The target is ATP synthase subunit delta from Spirochaetota.

Target sequence: MSVKLASRYAAALYQAAEEKKALKEVRHDMKKIGKLAGIRQISAYCKRTGLTIKNSEEFINQAFIPYIGNLTARTLQLLVQNGRLAVLPFLAEAYLRHEEKKSKTVRVLIEAAYKPDAGLRTLLAEKLIKRIGKKFFLEIRIIPELLGGIRISWQNRLIDLTLAERFRLFRIFLKSV

Starting minibinder sequence: NEKKRRRRRLRFPFLIILLVKYKMPMLDSDDPEEKEKAKKKANKVLKKIVKVENDDGPDDDGDGADSADAYEEEEIEVD

Predicted structure:
């Protein structure tokens, strides 16, 4: 139930952000709220039964409103006024999913053994622009188990240039000889 | 003791608010020292929240695991 409601609130928030040219600000707010929603104690509190609308308003006004933009604040206030604080932990994911669908922006995952420096990130972005042909967001994860190199994935595509993959291919080559 | 339990339940929403208030500015900060200071404060509050969740409990080691990711995440917008 809360997931379906989150999609409706996210769609309305996205539309309002688009009309007021505040998409970047609202995305930033959603990223912060999403990270907080990953904390069990916060999401559990939002889903707690027995919260009054007044208590939920106090929570939002003290904890969230000072740190987010006006459109996001209005959306959270609307959730609370409708007794739907439980929707809050799902709102960020629903918004980012809706944004990806509406903007047709591709989400590109880069997994690297070590953090790429700014020069490498710029080069990767430039090469990916030509390959993808659309707007995209880079998400970078550091996974030391890759031993070295990078792995790039988007949609149903994968480019694996990691050292771990090279060892695997070399082992396969040796067995084929 | 009912009065003690009632007092702990009344403090619980305040503790959750504090947790968010310490975490939220940290998400906007670029200063590593400021982030670390905020993280320490947030972890102390988190431990108190876990104790309240455990009602009248003996100390158990916890399931109040810090949700800080083992992996670094960074998002870059490219137009």
């Amino acid at each position: 139930m809360s997931v379906k409601l989150a999609s409706r609130y996210a769609a309305a928030l996205y539309q309002a952000a688009e009309e007021k040219k505040a998409l970047k600000e609202v995305r930033h707010d959603m990223k912060k709220i999403g990270k907080l929603a990953g904390i069990r104690q916060i999401s559990a509190y939002c889903k707690r039964t027995g919260l009054t609308i007044k208590n939920s308003e106090e929570f939002i006004n003290q904890a969230f409103i000072p740190y987010i933009g006006n459109l996001t604040a209005r959306t959270l206030q609307l959730l609370v006024q409708n007794g739907r604080l439980a929707v809050l932990p799902f709102l960020a994911e629903a918004y980012l999913r809706h944004e990806e669908k509406k903007s047709k922006t591709v989400r590109v995952l880069i997994e690297a053994a070590y953090k790429p420096d700014a020069g490498l990130r710029t080069l990767l972005a430039e090469k990916l622009i030509k390959r993808i042909g659309k707007k995209f967001f880079l998400e970078i994860r550091i996974i030391p188990e890759l031993l070295g190199g990078i792995r790039i994935s988007w949609q149903n595509r994968l480019i694996d240039l990691t050292l771990a993959e090279r060892f695997r291919l070399f082992r396969i080559f040796l067995k084929s000889v | 003791n009912e009065k003690k339990r009632r007092r702990r339940r009344l403090r619980f929403p305040f503790l959750i608010i504090l947790l968010v208030k310490y975490k939220m500015p940290m998400l906007d900060s670029d200063d590593p020292e400021e982030k670390e200071k905020a993280k320490k404060k947030a972890n102390k509050v988190l431990k108190k929240i876990v104790k309240v969740e455990n009602d009248d409990g003996p100390d158990d080691d916890g399931d109040g695991a810090d949700s800080a990711d083992a992996y670094e995440e960074e998002e870059i917008e490219v137009d």

All structures and effects described here come from comparing computed predictions, and none is measured.

The first step makes the replacements I76V and E77M, and the binder's predicted hold on the target is essentially unchanged. In the binder's tail, V76 keeps the backbone hydrogen bond to target L138, while M77 adds target T105 and K135 to the existing contact with F137. Binder E75 loses its salt bridge to target R107. The starting design remains the parent sequence.

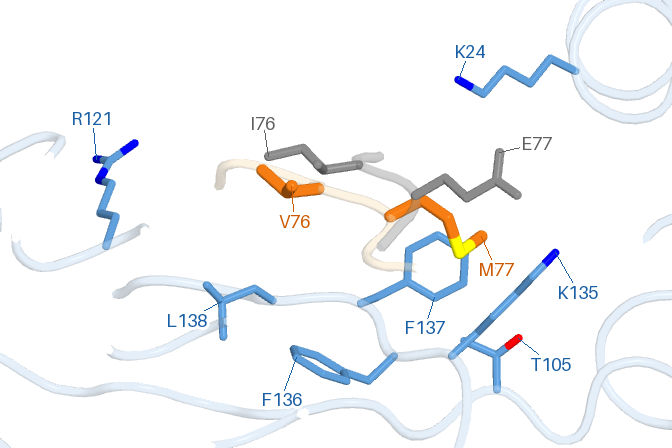
I76V and E77M near target T105, K135, F137 and L138, with old side chains gray, new ones orange and target residues blue. Each close-up shows one of several predicted models, with close polar atoms joined by dashes; the text goes by what most predictions agree on, which may be fewer bonds.

With K4E, P13L and I76E, the binder likely ranks above the parent sequence, and all three replacements are carried forward. In the first helix, P13 touches only target Y45, whereas L13 also reaches N55, E58 and F59. Leucine offers more nonpolar surface and suits a helix better than proline, making it a plausible, though not isolated, cause. Position 4 has no steady contact either way, and E76 gives up the bond to target L138.

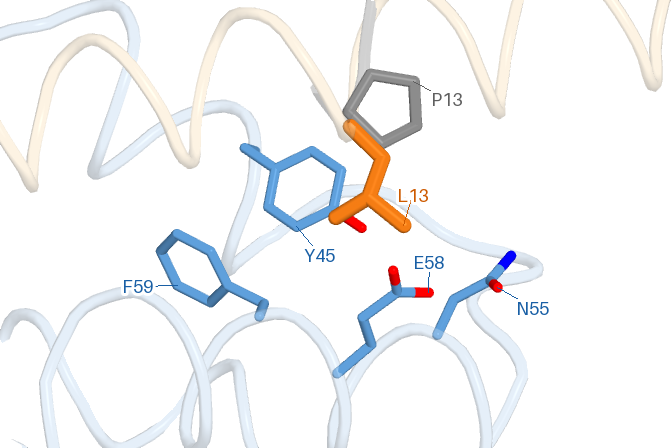
P13L beside target Y45, N55, E58 and F59.

The pair M24E and D69E is predicted to underperform the parent sequence by a wide margin, leaving no reliable model of the complex. In the parent, binder M24 lies among target K32, L36, F64 and Y67, while D69 has no lasting contact. Burying a charge in this largely nonpolar site is the likelier problem.

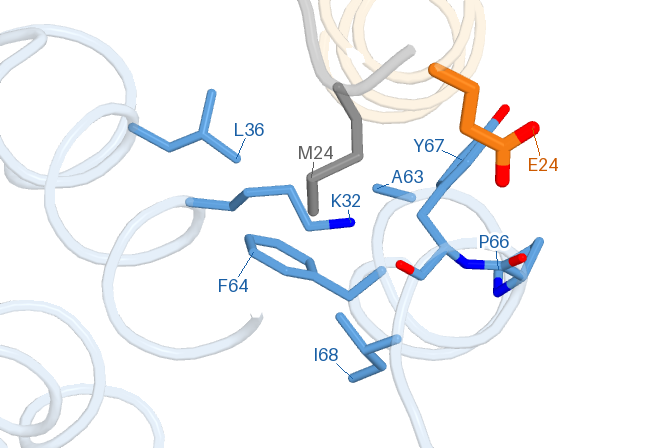
M24E laid onto the parent's pose, near target K32, L36, F64 and Y67.

With M24Y, P25Y and L27Y, the modelled hold loosens greatly, and the binder cannot be placed with confidence. Besides changing M24, this step alters binder P25, which rests on target Y67, and L27, which meets target K32, K35 and L36. Three bulky rings may crowd a surface fitted by smaller or more flexible side chains.

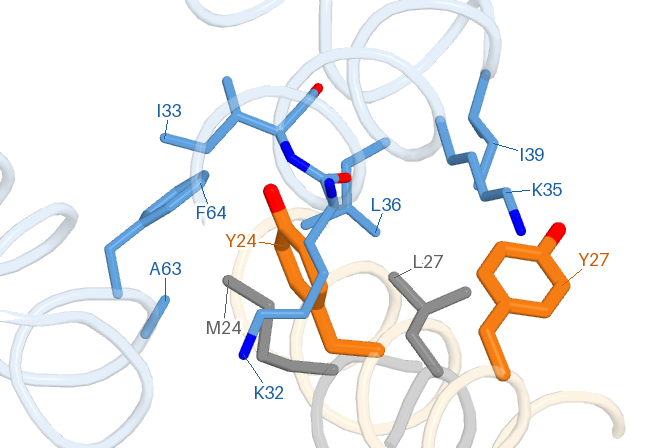
M24Y and L27Y laid onto the parent's pose, near target K32, K35, L36 and F64.

R9I and I16V give a binder that likely ranks far below the parent sequence, with no dependable binding geometry. Binder I16 lies against target Q41, Y45 and F59, and the shorter valine may leave that space underfilled. R9 has no steady partner, but its replacement could also contribute.

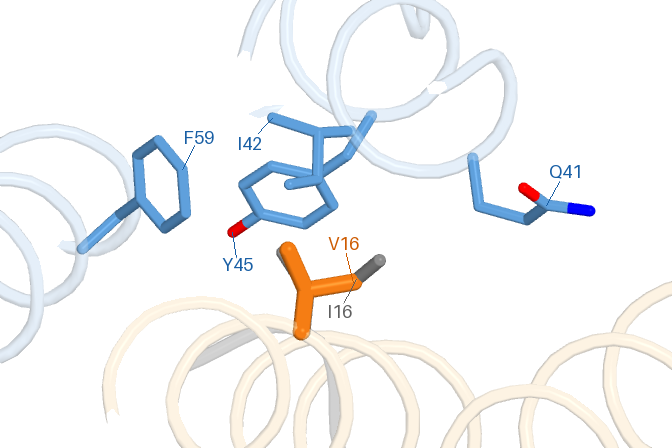
I16V beside target Q41, I42, Y45 and F59.

Together, I16M and K21R are predicted to outperform the parent sequence, and both are kept. Binder M16 meets the same target residues as isoleucine, Q41, Y45 and F59, perhaps fitting them better with its longer, flexible chain. Where K21 only grazes the target, R21 donates a hydrogen bond to the backbone of target Q62. Binder L13 loses contact with target Y45. Either replacement could account for the gain.

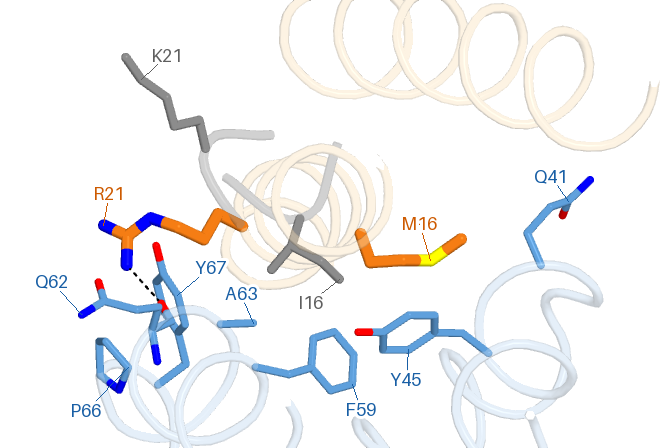
I16M and K21R near target Y45, F59 and Q62, with the old binder laid onto the new pose.

With L10K, R11L and D60V, the computed hold stays about the same, so the parent sequence stands. Binder L10 only brushes target N55, and none of the new side chains makes a steady contact. The binder shifts and its tail loses links to target K135 and F136, apparently at little cost.

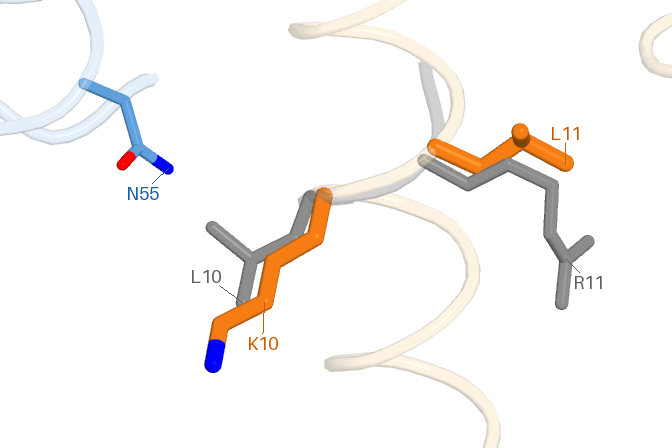
L10K and R11L near target N55.

Combining D60V with E75Q likely ranks the binder alongside the parent sequence, which is retained. Binder V60 comes just within reach of target R48, and Q75 loses the glutamate's contact with target F137. As the binder shifts, the salt bridge from its E53 to target R40 also disappears, suggesting that this pairing is dispensable.

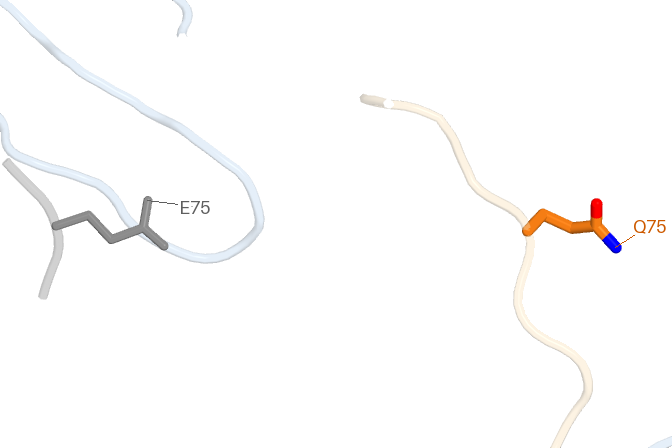
E75Q, with the old binder laid onto the new pose and no target residue close enough to draw.

The replacements E74K and V78I are predicted to match the parent sequence and are not adopted. The charge reversal at binder position 74 involves no steady partner. The binder moves, and I78 lacks the valine's packing and backbone hydrogen bond with target F136, another sign that the tail contributes little.

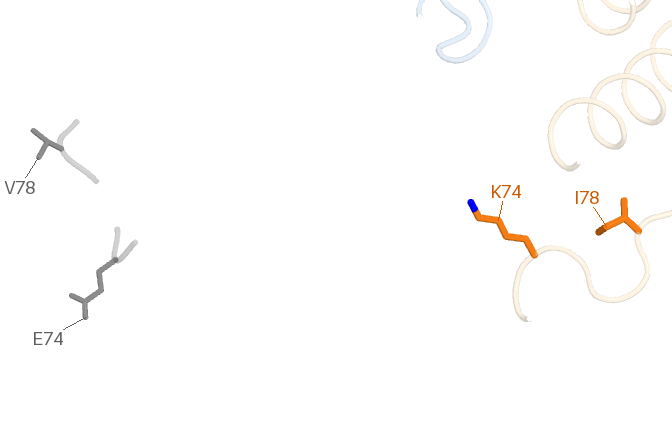
E74K and V78I, with the old binder laid onto the new pose and no target residue near enough to show.

With D28N and P58N, the predicted hold loosens sharply. Binder D28 forms a salt bridge with target K32 and a hydrogen bond with target H28, whereas neutral N28 offers only a hydrogen bond to K32. Binder P25 also slips off target Y67. Losing the charge pair is a reasonable explanation, although loop position 58, which has no steady contact, could act through the binder's shape.

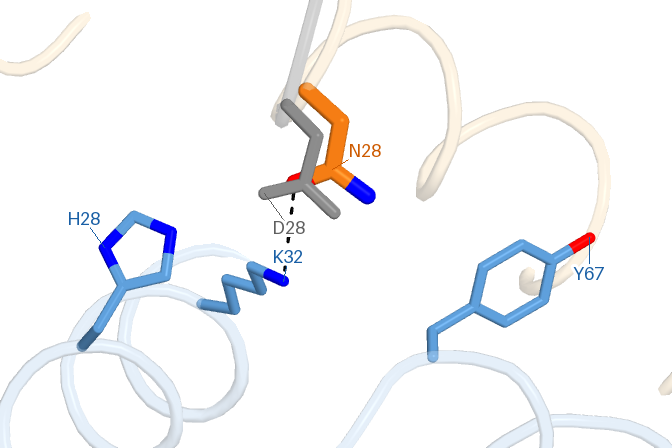
D28N beside target H28, K32 and Y67.

With L10A and D66L, the binder likely ranks level with the parent sequence, which stays in place. A10 drops the leucine's marginal contact with target N55, and position 66, in the binder's third helix, engages the target with neither side chain. Both sites appear peripheral.

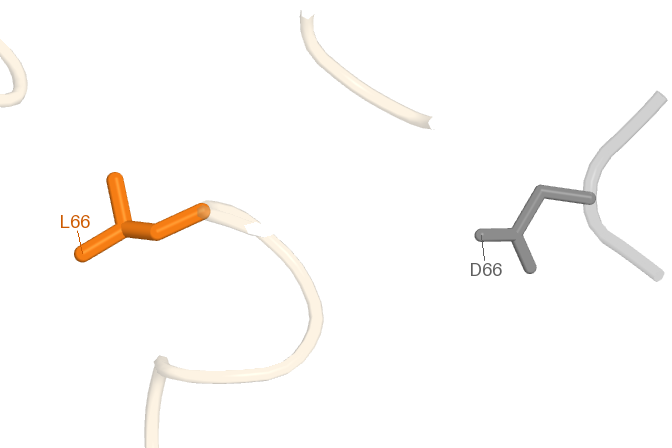
D66L, with the old binder laid onto the new pose and no target residue within drawing range.

R9K and L19D are expected to fall far short of the parent sequence, and no convincing complex emerges. R9K preserves the charge at a position without steady contacts. L19D instead puts a short, charged group where the binder's leucine covers target I42, so the loss of nonpolar packing is the more probable cause.

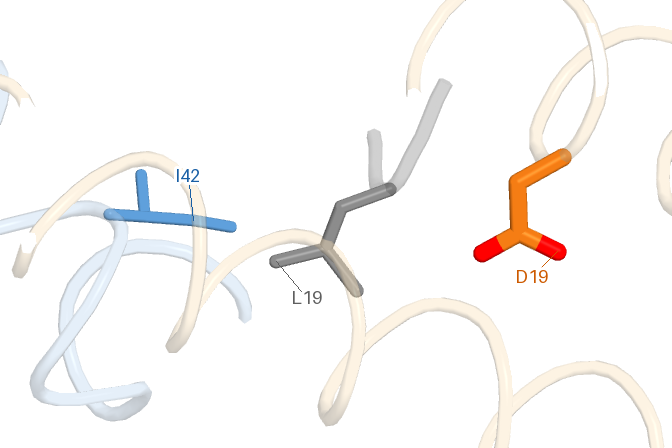
L19D laid onto the parent's pose, beside target I42.

With I17L, D28M and E76V, the modelled hold becomes much weaker and the binder's position is uncertain. Binder I17 fits against target E58, F59, Q62 and A63, and leucine branches differently. M28 cannot form the salt bridge to target K32, while E76 has only glancing contacts to lose. This second setback without D28 supports a role for its charge, but does not isolate it.

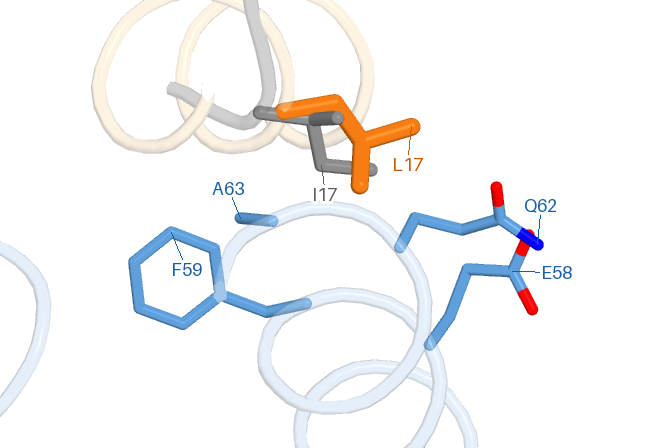
I17L laid onto the parent's pose, near target E58, F59, Q62 and A63.

L19N, V50I and V78L likely place the binder far below the parent sequence, without a trustworthy docked structure. V50, in the binder's second helix, scarcely reaches target R40 and Q41, and V78's contact with target F136 has already seemed expendable. Suspicion falls on N19, which, like aspartate, sets a polar group against target I42.

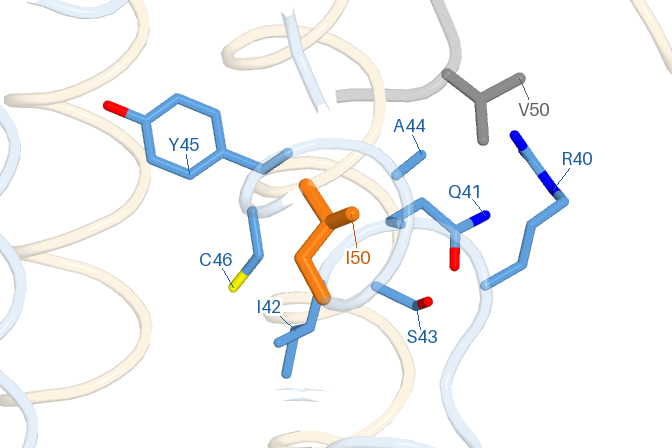
V50I laid onto the parent's pose, near target R40, Q41 and I42.

The pair P25R and D55A is predicted to surpass the parent sequence, and both replacements are carried forward. Binder R25 preserves the proline's packing on target Y67 and adds a hydrogen bond to it. The binder shifts, bringing its R21 against target A63 and Y67, while its D28 loses the bond to target H28 but keeps the K32 salt bridge. Loop position 55 has no steady contact before or after, so the arginines around Y67 offer the likelier explanation.

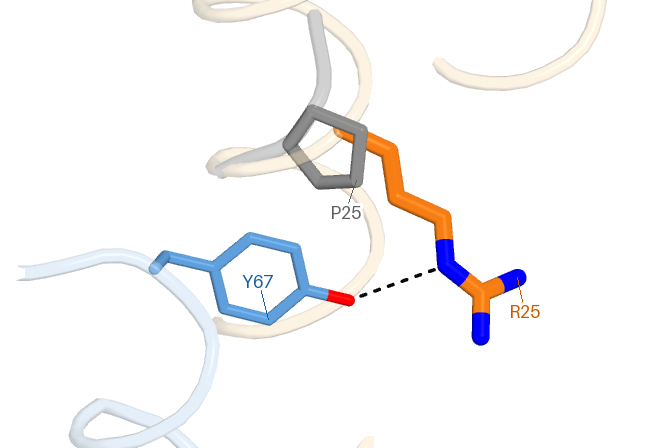
P25R beside target Y67.

With I17P and V78W, the computed hold loosens markedly. Binder P17 retains target F59 and Q62 but loses E58 and A63, and proline tends to distort a helix. In the shifted complex, binder L13 leaves target E58 and F59, and R21 loses its bond to target Q62. W78 gains contacts with target A125 and F136, which evidently do not compensate.

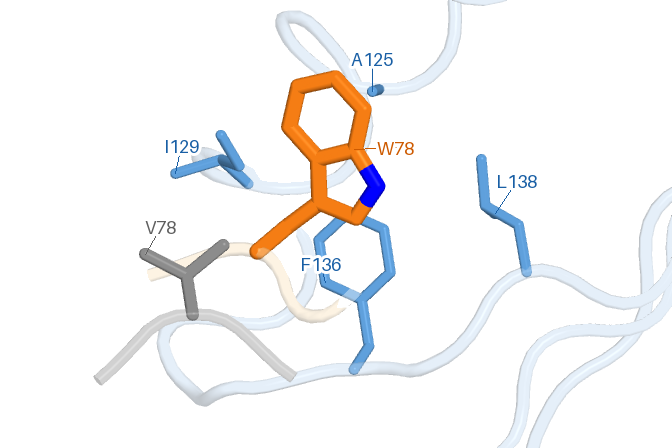
V78W near target A125, I129 and F136, with the old binder laid onto the new pose.

The best design overall carries K4E, P13L, I16M, K21R, P25R, D55A and I76E. It is predicted to bind far better than the starting design, through a confidently modelled interface.

Final sequence: NEKERRRRRLRFLFLMILLVRYKMRMLDSDDPEEKEKAKKKANKVLKKIVKVENADGPDDDGDGADSADAYEEEEEEVD

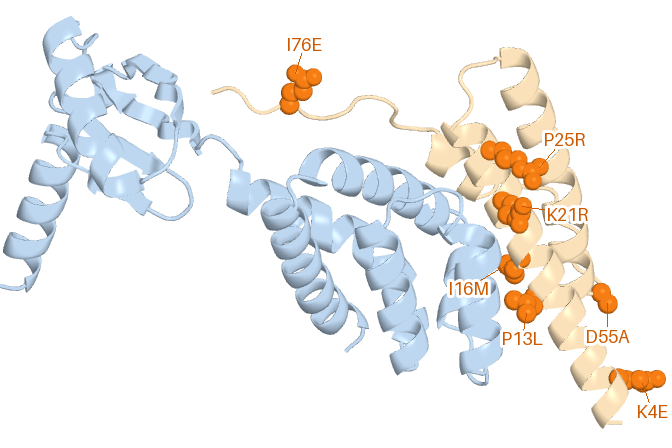
The whole final complex, with the target pale blue, the binder pale orange and side chains that differ from the start as orange spheres.

For this target, the predictions favor a helix with a continuous nonpolar face. Binder F12, L13, M16 and I17 cover the region around target Y45 and F59, while L19, V20 and M24 continue across target I42, A63, F64 and L36, with L27 against target K32 and K35. Fit appears to matter as well as hydrophobicity: the preferred designs have leucine at 13 and 19, flexible methionine at 16 and 24, and isoleucine at 17.

Along the edges, the predictions favor arginines at binder positions 21 and 25, hydrogen bonding to the backbone of target Q62 and to Y67, and an acidic residue at 28 opposite target K32. The binder's second helix adds packing from L46 and I49 against target Q41, whereas its tail has no steady contacts in the final model and seems to offer little.

The changes to avoid, each tested only alongside others, are polar residues at binder position 19, a charge at 24, clustered aromatic rings at 24, 25 and 27, a shorter side chain at 16, proline or leucine at 17, and loss of the negative charge at 28.